# Shaping an antibody against a MIP18 family-like protein

The target is a MIP18 family-like domain-containing protein from Campylobacterota: MEDKVFDLENVKEKIIENLKKVYDPEIPADVYNLGLIYEINLEERSNYLYCEIDMTLTSPTCPVADSLLEQVRYVTMAVDEVDEVKVNLVFEPVWDPSMMSEDAKEIMGVSGAAIGF

The starting binder is an antibody Fv: VH: EVQLLESGGGLVQPGGSLRLSCAASGFTFSDYGMSWVRQAPGKGLEWVSSIKRSGDHTYYADSVKGRFTISRDNSKNTLYLQMNSLRAEDTAVYYCARDGGPDSPSPGAMAVWGQGTTVTVSS VL: QAVLTQPASLSASPGASASLTCTLRSGISVGVFAIYWYQQKPGSPPQYLLRYDSDSDKQQGSGVPSRFSGSKDASANAGILLISGLQSEDEADYYCMIKFGADRVFGGGTKLTVL

Folding the sequences together gives this model.
């Protein structure tokens, strides 16, 4: 049996590209540039690629948290190489605006203090 | 010529079992994933199950999980579907399909289909 | 709530064009999914037509005429199958499909009638 070797860095880049299409419902920036994605872990099994994502929320009481996690799962599952996705909601470390990318800070046109967090 | 030929369909009572086979020819069977897709009379296509080319990863629609088992024998170029605890809603034509993916020589998910075998679950 | 929604039927004249839509559920963006299209004539198995993800990432099925083409309408969140120069043999059921992780998800199908 001949197993295909995955290019995991290329797959991770595809996942990140798709995550940039998922927007936070409250802050006009995508979940990746907001710094809400803490880890993207890829586990290769024989011809099988499992992805586990650790992510957080801008607010621990977000009423649409389940919808946001589902969207993250869906866009990750759209990557051809990815067979299974699990999205974990984590609250350590607590998110704060300093975790935003420079691009997200420019789009917002505000300091981290102005975002109120 | 690439061909897929299903067999093993028939009439069975609810709670019964059937084993479907799909004989492959004209291509390197062990290079491709395979899928089962069913179509109830007058209805649309419904994916049932898929299996990776080595046979060690299998996937099922929720409607059949725990009742159906997909398997393959690459030395015999044959795909199988073991169907247990059959229900009336399992009545359909069952197609096997060659499933191309990123690890396949030819792209195109479910690009080659068999002619189907009919399963009727009725008391 | 279906992942993929297709209109049940569509009619068009010979020589005209038909646009068959495959709309993804709210919260699932057409922009990230490749859309697969299948044709099924009565009494026959489905046949693969094409896959469309983008203009630079698409595939025509073997022997499928170029008058069949795929596209996406982002504003409608839909994949599109365009059939130009309609012929009587194009009268068939058409299904869209996406790969959703290891799962495959079909639309309900559209019956195209060529009058």
């Amino acid at each position: 049996m001949e197993d295909k070797v995955f290019d995991l860095e290329n797959v991770k880049e595809k996942i990140i590209e798709n995550l940039k299409k998922v927007y936070d419902p409250e802050i006009p920036a995508d979940v990746y540039n907001l710094g809400l994605i803490y880890e993207i872990n890829l586990e290769e099994r024989s011809n099988y690629l499992y992805c586990e994502i650790d992510m957080t929320l801008t607010s621990p009481t977000c009423p649409v948290a389940d919808s946001l996690l589902e969207q993250v799962r869906y866009v990750t599952m759209a990557v051809d190489e990815v067979d299974e996705v699990k999205v974990n909601l984590v609250f350590e470390p607590v998110w704060d605006p300093s975790m935003m990318s420079e691009d997200a800070k420019e789009i917002m046109g505000v300091s981290g203090a102005a975002i109120g967090f | 010529e690439v061909q897929l030929l299903e067999s093993g369909g028939g009439l069975v009572q609810p709670g019964g079992s059937l084993r479907l086979s799909c004989a492959a020819s004209g291509f390197t069977f062990s290079d491709y994933g395979m899928s089962w897709v069913r179509q109830a009379p007058g209805k649309g296509l419904e994916w049932v199950s898929s299996i990776k080319r080595s046979g060690d990863h299998t996937y099922y629609a929720d409607s059949v999980k725990g009742r159906f088992t997909i398997s393959r024998d690459n030395s015999k170029n044959t795909l199988y579907l073991q169907m247990n605890s059959l229900r009336a809603e399992d009545t359909a034509v069952y197609y096997c399909a060659r499933d191309g993916g990123p690890d396949s020589p030819s792209p195109g998910a479910m690009a080659v289909w068999g002619q189907g075998t009919t399963v009727t679950v009725s008391s | 709530q279906a992942v993929l929604t297709q209109p049940a039927s569509l009619s068009a004249s010979p020589g005209a064009s038909a646009s068959l839509t495959c709309t993804l559920r709210s919260g699932i963006s057409v922009g990230v999914f490749a859309i697969y299209w299948y044709q099924q004539k009565p009494g026959s198995p489905p046949q693969y037509l094409l896959r469309y993800d983008s203009d630079s990432d698409k595939q025509q099925g073997s022997g499928v005429p170029s008058r069949f083409s795929g596209s996406k309408d982002a504003s409608a969140n839909a994949g599109i199958l365009l059939i130009s120069g309609l012929q009587s043999e194009d009268e068939a059921d058409y299904y869209c499909m996406i790969k959703f992780g290891a799962d495959r998800v079909f639309g309900g199908g559209t019956k195209l009638t060529v009058l």

The target site combines helical residues (Lys14, Asn18, Lys21, Tyr74, Val75, Met77, Ala78), the Arg45–Tyr48 segment, Lys4 and Val5, and an acidic loop spanning Asp80–Asp83. Numbering is sequential along each chain, and residues without a heavy-chain or light-chain label belong to the target.

Every structure and binding verdict here comes from computation, not experiment. Each mutant is built from and compared with the template, the best design so far, and its replacements carry forward only where stated.

## 1. Light-chain Ile28Leu

Light-chain Ile28 rests against Tyr74. Is leucine a predicted gain, loss or wash?

A wash. Leucine touches the same ring, suggesting that either aliphatic shape serves.

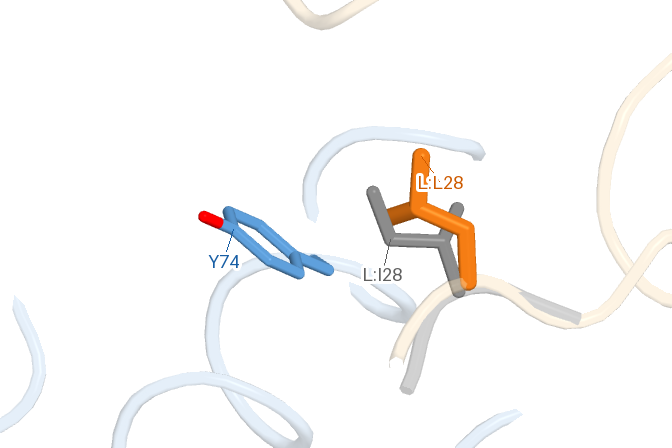
Light-chain Ile28Leu beside Tyr74, with the old side chain gray, the new one orange and target residues blue. The close-ups each come from a single predicted structure, whose polar contacts are dashed; the discussion ignores those that don't recur across predictions.

## 2. Heavy-chain Tyr59Phe

Heavy-chain Tyr59 lies against Tyr48. Does phenylalanine favour or disfavour binding?

It favours predicted binding, and this mutant becomes the template. The ring still meets Tyr48, although heavy-chain His57 loses its hydrogen bond to the Ser46 backbone. The hydroxyl seems dispensable, but the contacts do not explain the gain.

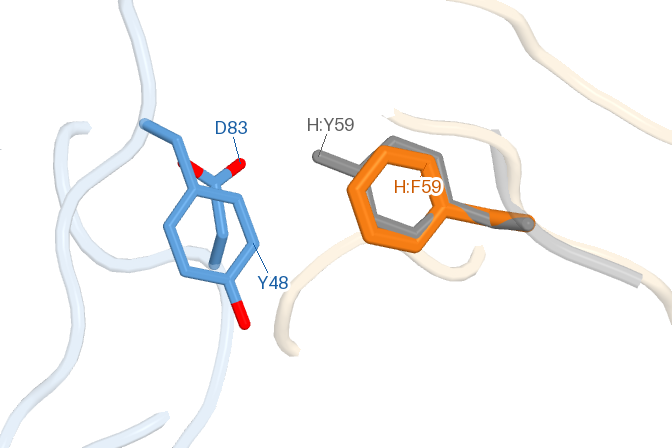
Heavy-chain Tyr59Phe with Tyr48 and Asp83.

## 3. Light-chain Val32Tyr and Ala102Arg

Light-chain Val32 nestles among Asn18, Lys21, Val75 and Ala78, while light-chain Ala102 shares a backbone hydrogen bond with Asp83. What effect do these replacements have?

A very unfavourable one: predicted binding suffers greatly. No reliable pose emerges. Either larger side chain could crowd the interface.

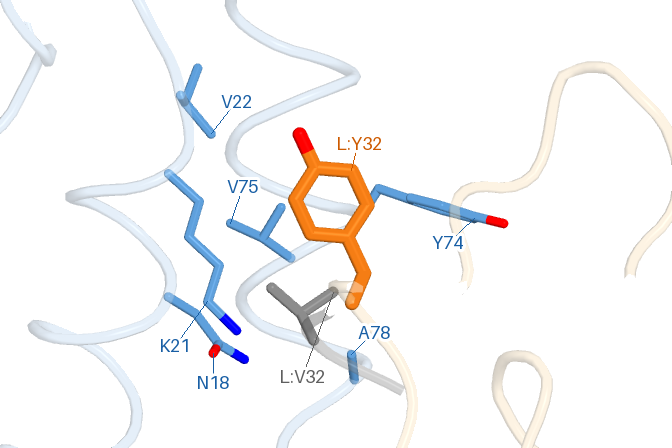
Light-chain Val32Tyr with Asn18, Lys21, Val75 and Ala78.

## 4. Heavy-chain Ser106Gly and light-chain Val32Thr

The serine grazes Asp80, and the valine sits against the target's helices. Is this pair a gain, loss or wash?

A large predicted loss, with no dependable pose. Threonine may be too polar for the valine's niche, or glycine may loosen CDR-H3.

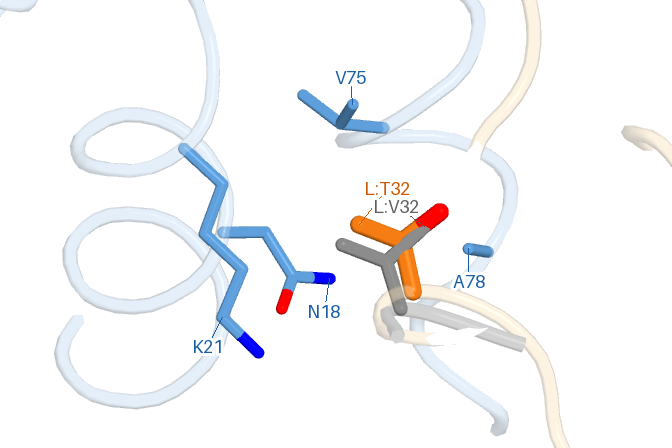
Light-chain Val32Thr overlaid on the template pose, near Asn18, Lys21, Val75 and Ala78.

## 5. Light-chain Lys99Leu and Phe100Val

In CDR-L3, the lysine hydrogen-bonds to the Asp80 and Val82 backbones, and the phenylalanine contacts Tyr74 and Met77. Do the replacements favour binding?

They strongly disfavour it in the model, leaving the pose uncertain. Leucine's side chain cannot donate hydrogen bonds and valine covers less surface, so both may contribute.

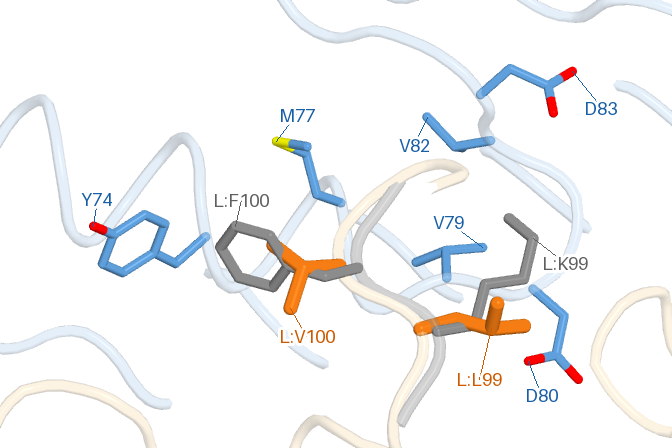
Light-chain Lys99Leu and Phe100Val overlaid on the template pose, near Tyr74, Met77, Asp80 and Val82.

## 6. Heavy-chain His57Asn

This CDR-H2 histidine leans on Tyr48. How does asparagine affect binding?

Predicted binding is essentially unaltered. Asparagine keeps the Tyr48 contact and hydrogen-bonds to the Ser46 backbone, while heavy-chain Asp56 also bonds to Ser46. These bonds may merely replace ones made with water.

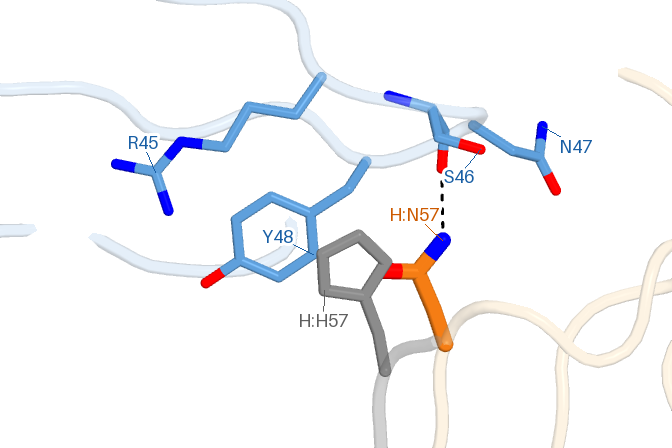
Heavy-chain His57Asn beside Arg45–Tyr48.

## 7. Heavy-chain Phe59Ile and Pro102Asn

The phenylalanine touches Tyr48, while the proline has no persistent partner. Gain, loss or wash?

A predicted wash. Isoleucine gives up Tyr48, but asparagine hydrogen-bonds to Asp83 and the Glu81 backbone. The two effects may cancel.

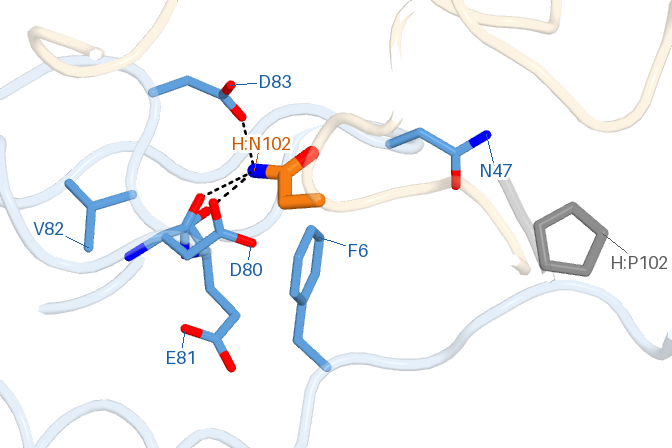
Heavy-chain Pro102Asn near Glu81 and Asp83, with the template overlaid on the mutant pose.

## 8. Light-chain Ala34Val

This CDR-L1 alanine only brushes Asp80. Does valine favour or disfavour binding?

It sharply disfavours predicted binding, and the model cannot place the antibody reliably. There is probably too little room for a branched side chain.

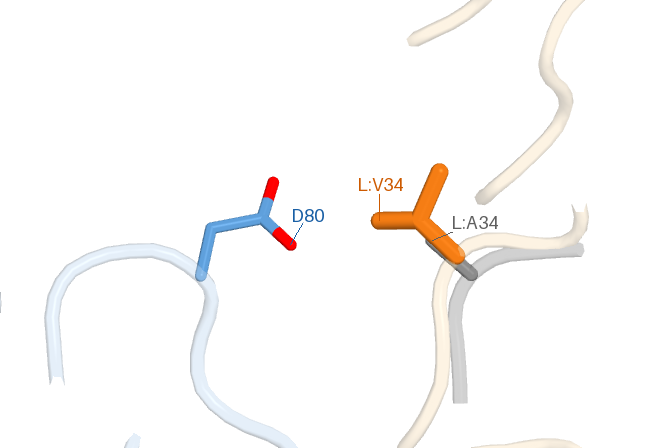
Light-chain Ala34Val overlaid on the template pose, beside Asp80.

## 9. Light-chain Arg51Thr

This framework arginine forms a salt bridge with Asp80. What is threonine's effect?

Very unfavourable: predicted binding falls steeply. Threonine makes no lasting target contact, and the pose moves. The long, positive side chain likely anchors the acidic loop.

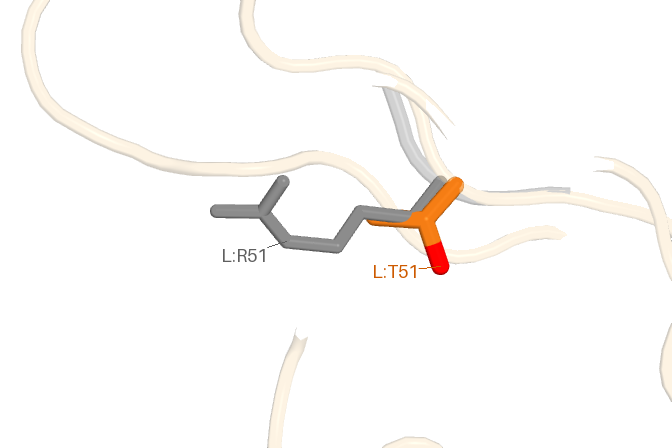
Light-chain Arg51Thr, with the template overlaid on the mutant pose.

## 10. Light-chain Val32Tyr and Ala102Asn

The valine contacts the helices, and the alanine's backbone pairs with that of Asp83. Is this combination a gain, loss or wash?

A large predicted loss, without a trustworthy pose. The bulky tyrosine shared with mutant 3 is a plausible cause, though it is never tested alone.

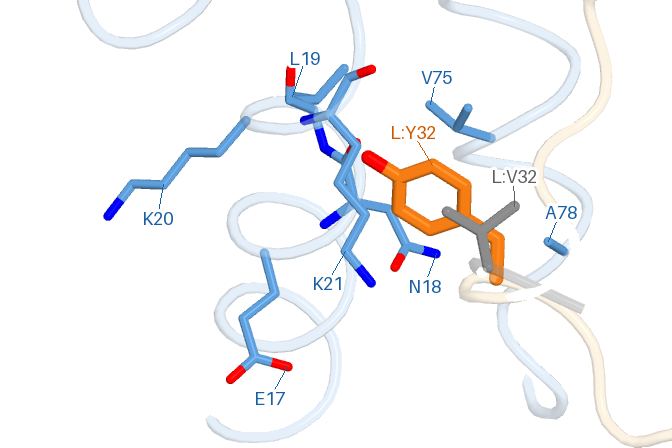
Light-chain Val32Tyr overlaid on the template pose, near Asn18, Lys21, Val75 and Ala78.

## 11. Heavy-chain Ser30Asp and Arg53Phe

The serine has no regular target partner, while the arginine forms a salt bridge with Glu2. Do these replacements favour binding?

They do in the prediction, and both join the template. Phenylalanine settles against Ser46 and Asn47, while aspartate finds no stable contact. Heavy-chain Pro107 gains Glu81, and light-chain Val32 loses Lys21. The ring's packing may help, but the replacements' effects cannot be separated.

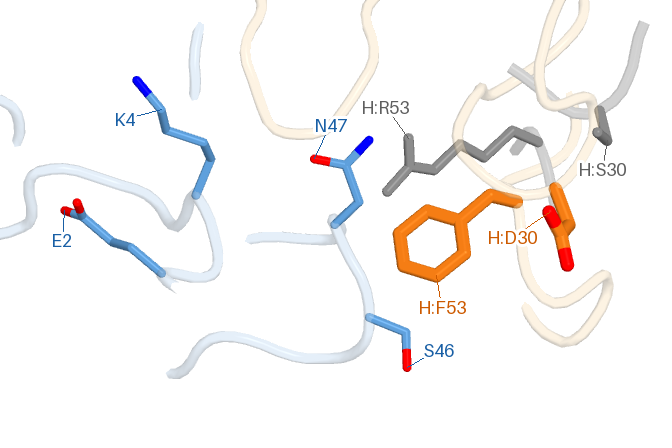
Heavy-chain Ser30Asp and Arg53Phe with Glu2, Lys4, Ser46 and Asn47.

## 12. Heavy-chain Ser54Asp and Asp56Gly

In CDR-H2, the serine skims Ser46, and the aspartate lacks a consistent contact. What effect does this pair have?

An unfavourable one: predicted binding suffers. The new aspartate hydrogen-bonds to Asn47 but lies near Asp3. The pose changes, and light-chain Tyr36 loses its hydrogen bond to Asp80. Charge repulsion or glycine's flexibility could be responsible.

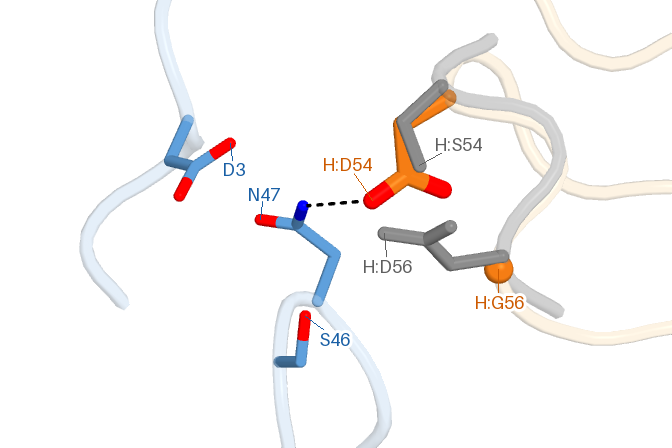
Heavy-chain Ser54Asp and Asp56Gly near Asp3, Ser46 and Asn47, with the template overlaid on the mutant pose.

## 13. Heavy-chain Ser54Asp and light-chain Ala102Arg

The serine lightly touches Ser46, and the alanine bonds backbone to backbone with Asp83. Gain, loss or wash?

A large predicted loss. Both new side chains only graze the target, and the Asp83 backbone bond disappears. Arginine may disrupt that close pairing despite its complementary charge, although the new aspartate could share the blame.

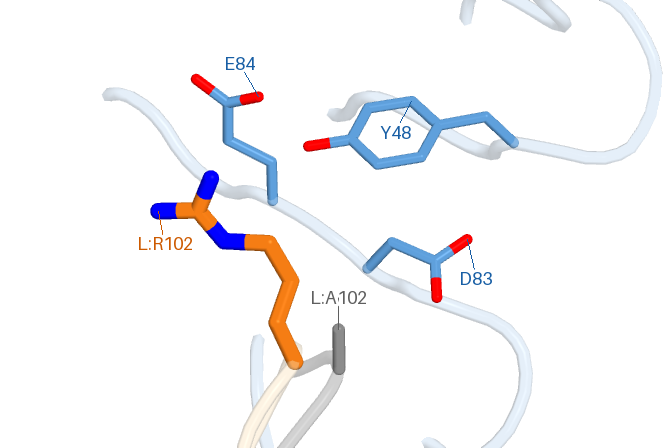
Light-chain Ala102Arg with Tyr48, Asp83 and Glu84.

## 14. Heavy-chain Lys52Arg and Pro107Ala

The lysine hydrogen-bonds to the Asn47 backbone, lies along Asn47 and Tyr48, and forms a salt bridge with Asp83. The proline contacts Asp80 and Glu81. Do the replacements favour binding?

They strongly disfavour predicted binding. Arginine retains only the salt bridge, alanine loses the proline's contacts, and the antibody shifts. Conserving charge seems insufficient when this packing is lost.

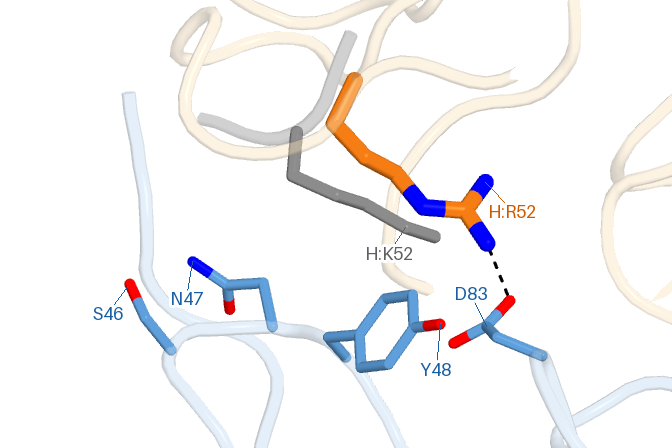
Heavy-chain Lys52Arg with Ser46, Asn47, Tyr48 and Asp83.

## 15. Light-chain Phe33Leu

This CDR-L1 ring spans Tyr74 and Ala78. How does leucine affect binding?

Predicted binding suffers badly. Leucine reaches only Ala78, and CDR-L3 loses hydrogen bonds to the Val82 and Asp83 backbones. The ring probably both covers the helix and braces the neighbouring antibody loop.

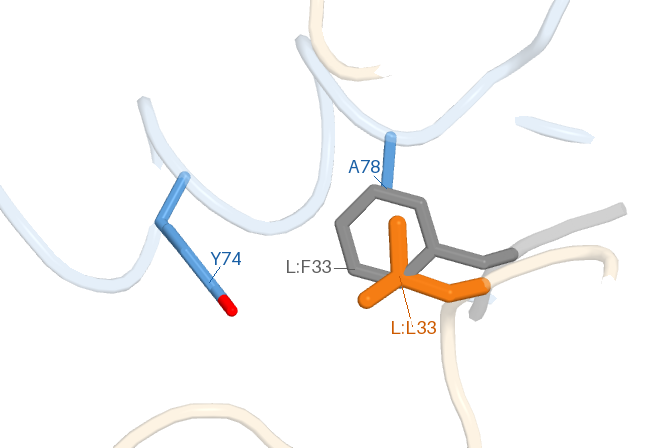
Light-chain Phe33Leu with Tyr74 and Ala78.

## 16. Light-chain Val32Leu and Lys99Tyr

The valine now touches Asn18, Tyr74, Val75 and Ala78. The lysine bonds to the Asp80 and Val82 backbones and pairs with Asp83's charge. Gain, loss or wash?

A large predicted loss, with the pose unresolved. Leucine may overfill the niche, and tyrosine lacks the positive charge suited to the acidic loop.

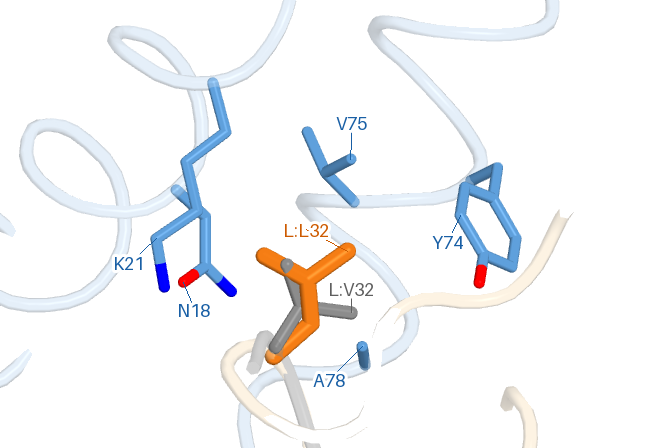
Light-chain Val32Leu overlaid on the template pose, near Asn18, Tyr74, Val75 and Ala78.

## 17. Heavy-chain His57Asn

The histidine still rests on Tyr48. Does asparagine favour or disfavour binding in this template?

It disfavours predicted binding. Asparagine keeps Tyr48 but lacks the Ser46 bond seen in mutant 6, and heavy-chain Phe53 loses its Ser46 contact. The replacement's effect apparently depends on its neighbours.

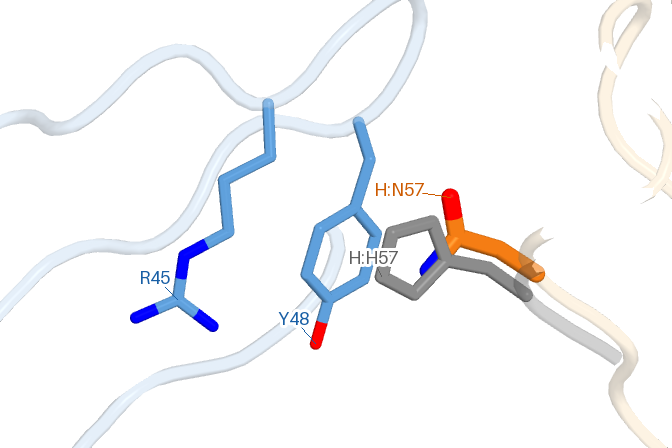
Heavy-chain His57Asn with Arg45 and Tyr48.

## What the target wants

The best design is mutant 11, carrying heavy-chain Ser30Asp, Arg53Phe and Tyr59Phe. Its interface is confidently modelled, and it is predicted to bind far better than the start.

Its sequence is: VH: EVQLLESGGGLVQPGGSLRLSCAASGFTFDDYGMSWVRQAPGKGLEWVSSIKFSGDHTFYADSVKGRFTISRDNSKNTLYLQMNSLRAEDTAVYYCARDGGPDSPSPGAMAVWGQGTTVTVSS VL: QAVLTQPASLSASPGASASLTCTLRSGISVGVFAIYWYQQKPGSPPQYLLRYDSDSDKQQGSGVPSRFSGSKDASANAGILLISGLQSEDEADYYCMIKFGADRVFGGGTKLTVL

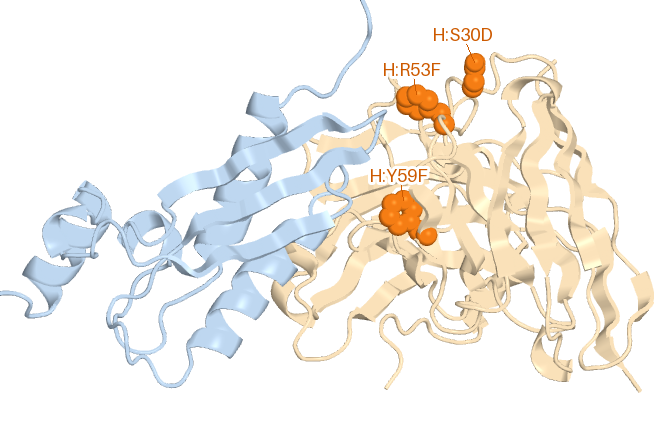
The final complex, with the target pale blue, the binder pale orange and the replaced side chains as orange spheres.

At the acidic loop, the predictions favour long, positive side chains: light-chain Arg51 and Lys99, and heavy-chain Lys52. Against the helices, they favour compact, nonpolar light-chain Val32 and aromatic light-chain Phe33 and Phe100. Of these, only light-chain Arg51 and Phe33 are tested individually.

Small residues appear to suit light-chain positions 34 and 102, the latter pairing its backbone with Asp83's. Along Ser46–Tyr48, the favoured arrangement is heavy-chain Phe53, His57 and Phe59.

The predictions argue against adding bulk at light-chain positions 32, 34 and 102, trimming the aromatic rings on the helix, or removing positive charge beside the acidic loop. More tentatively, they discourage a negative charge at heavy-chain position 54.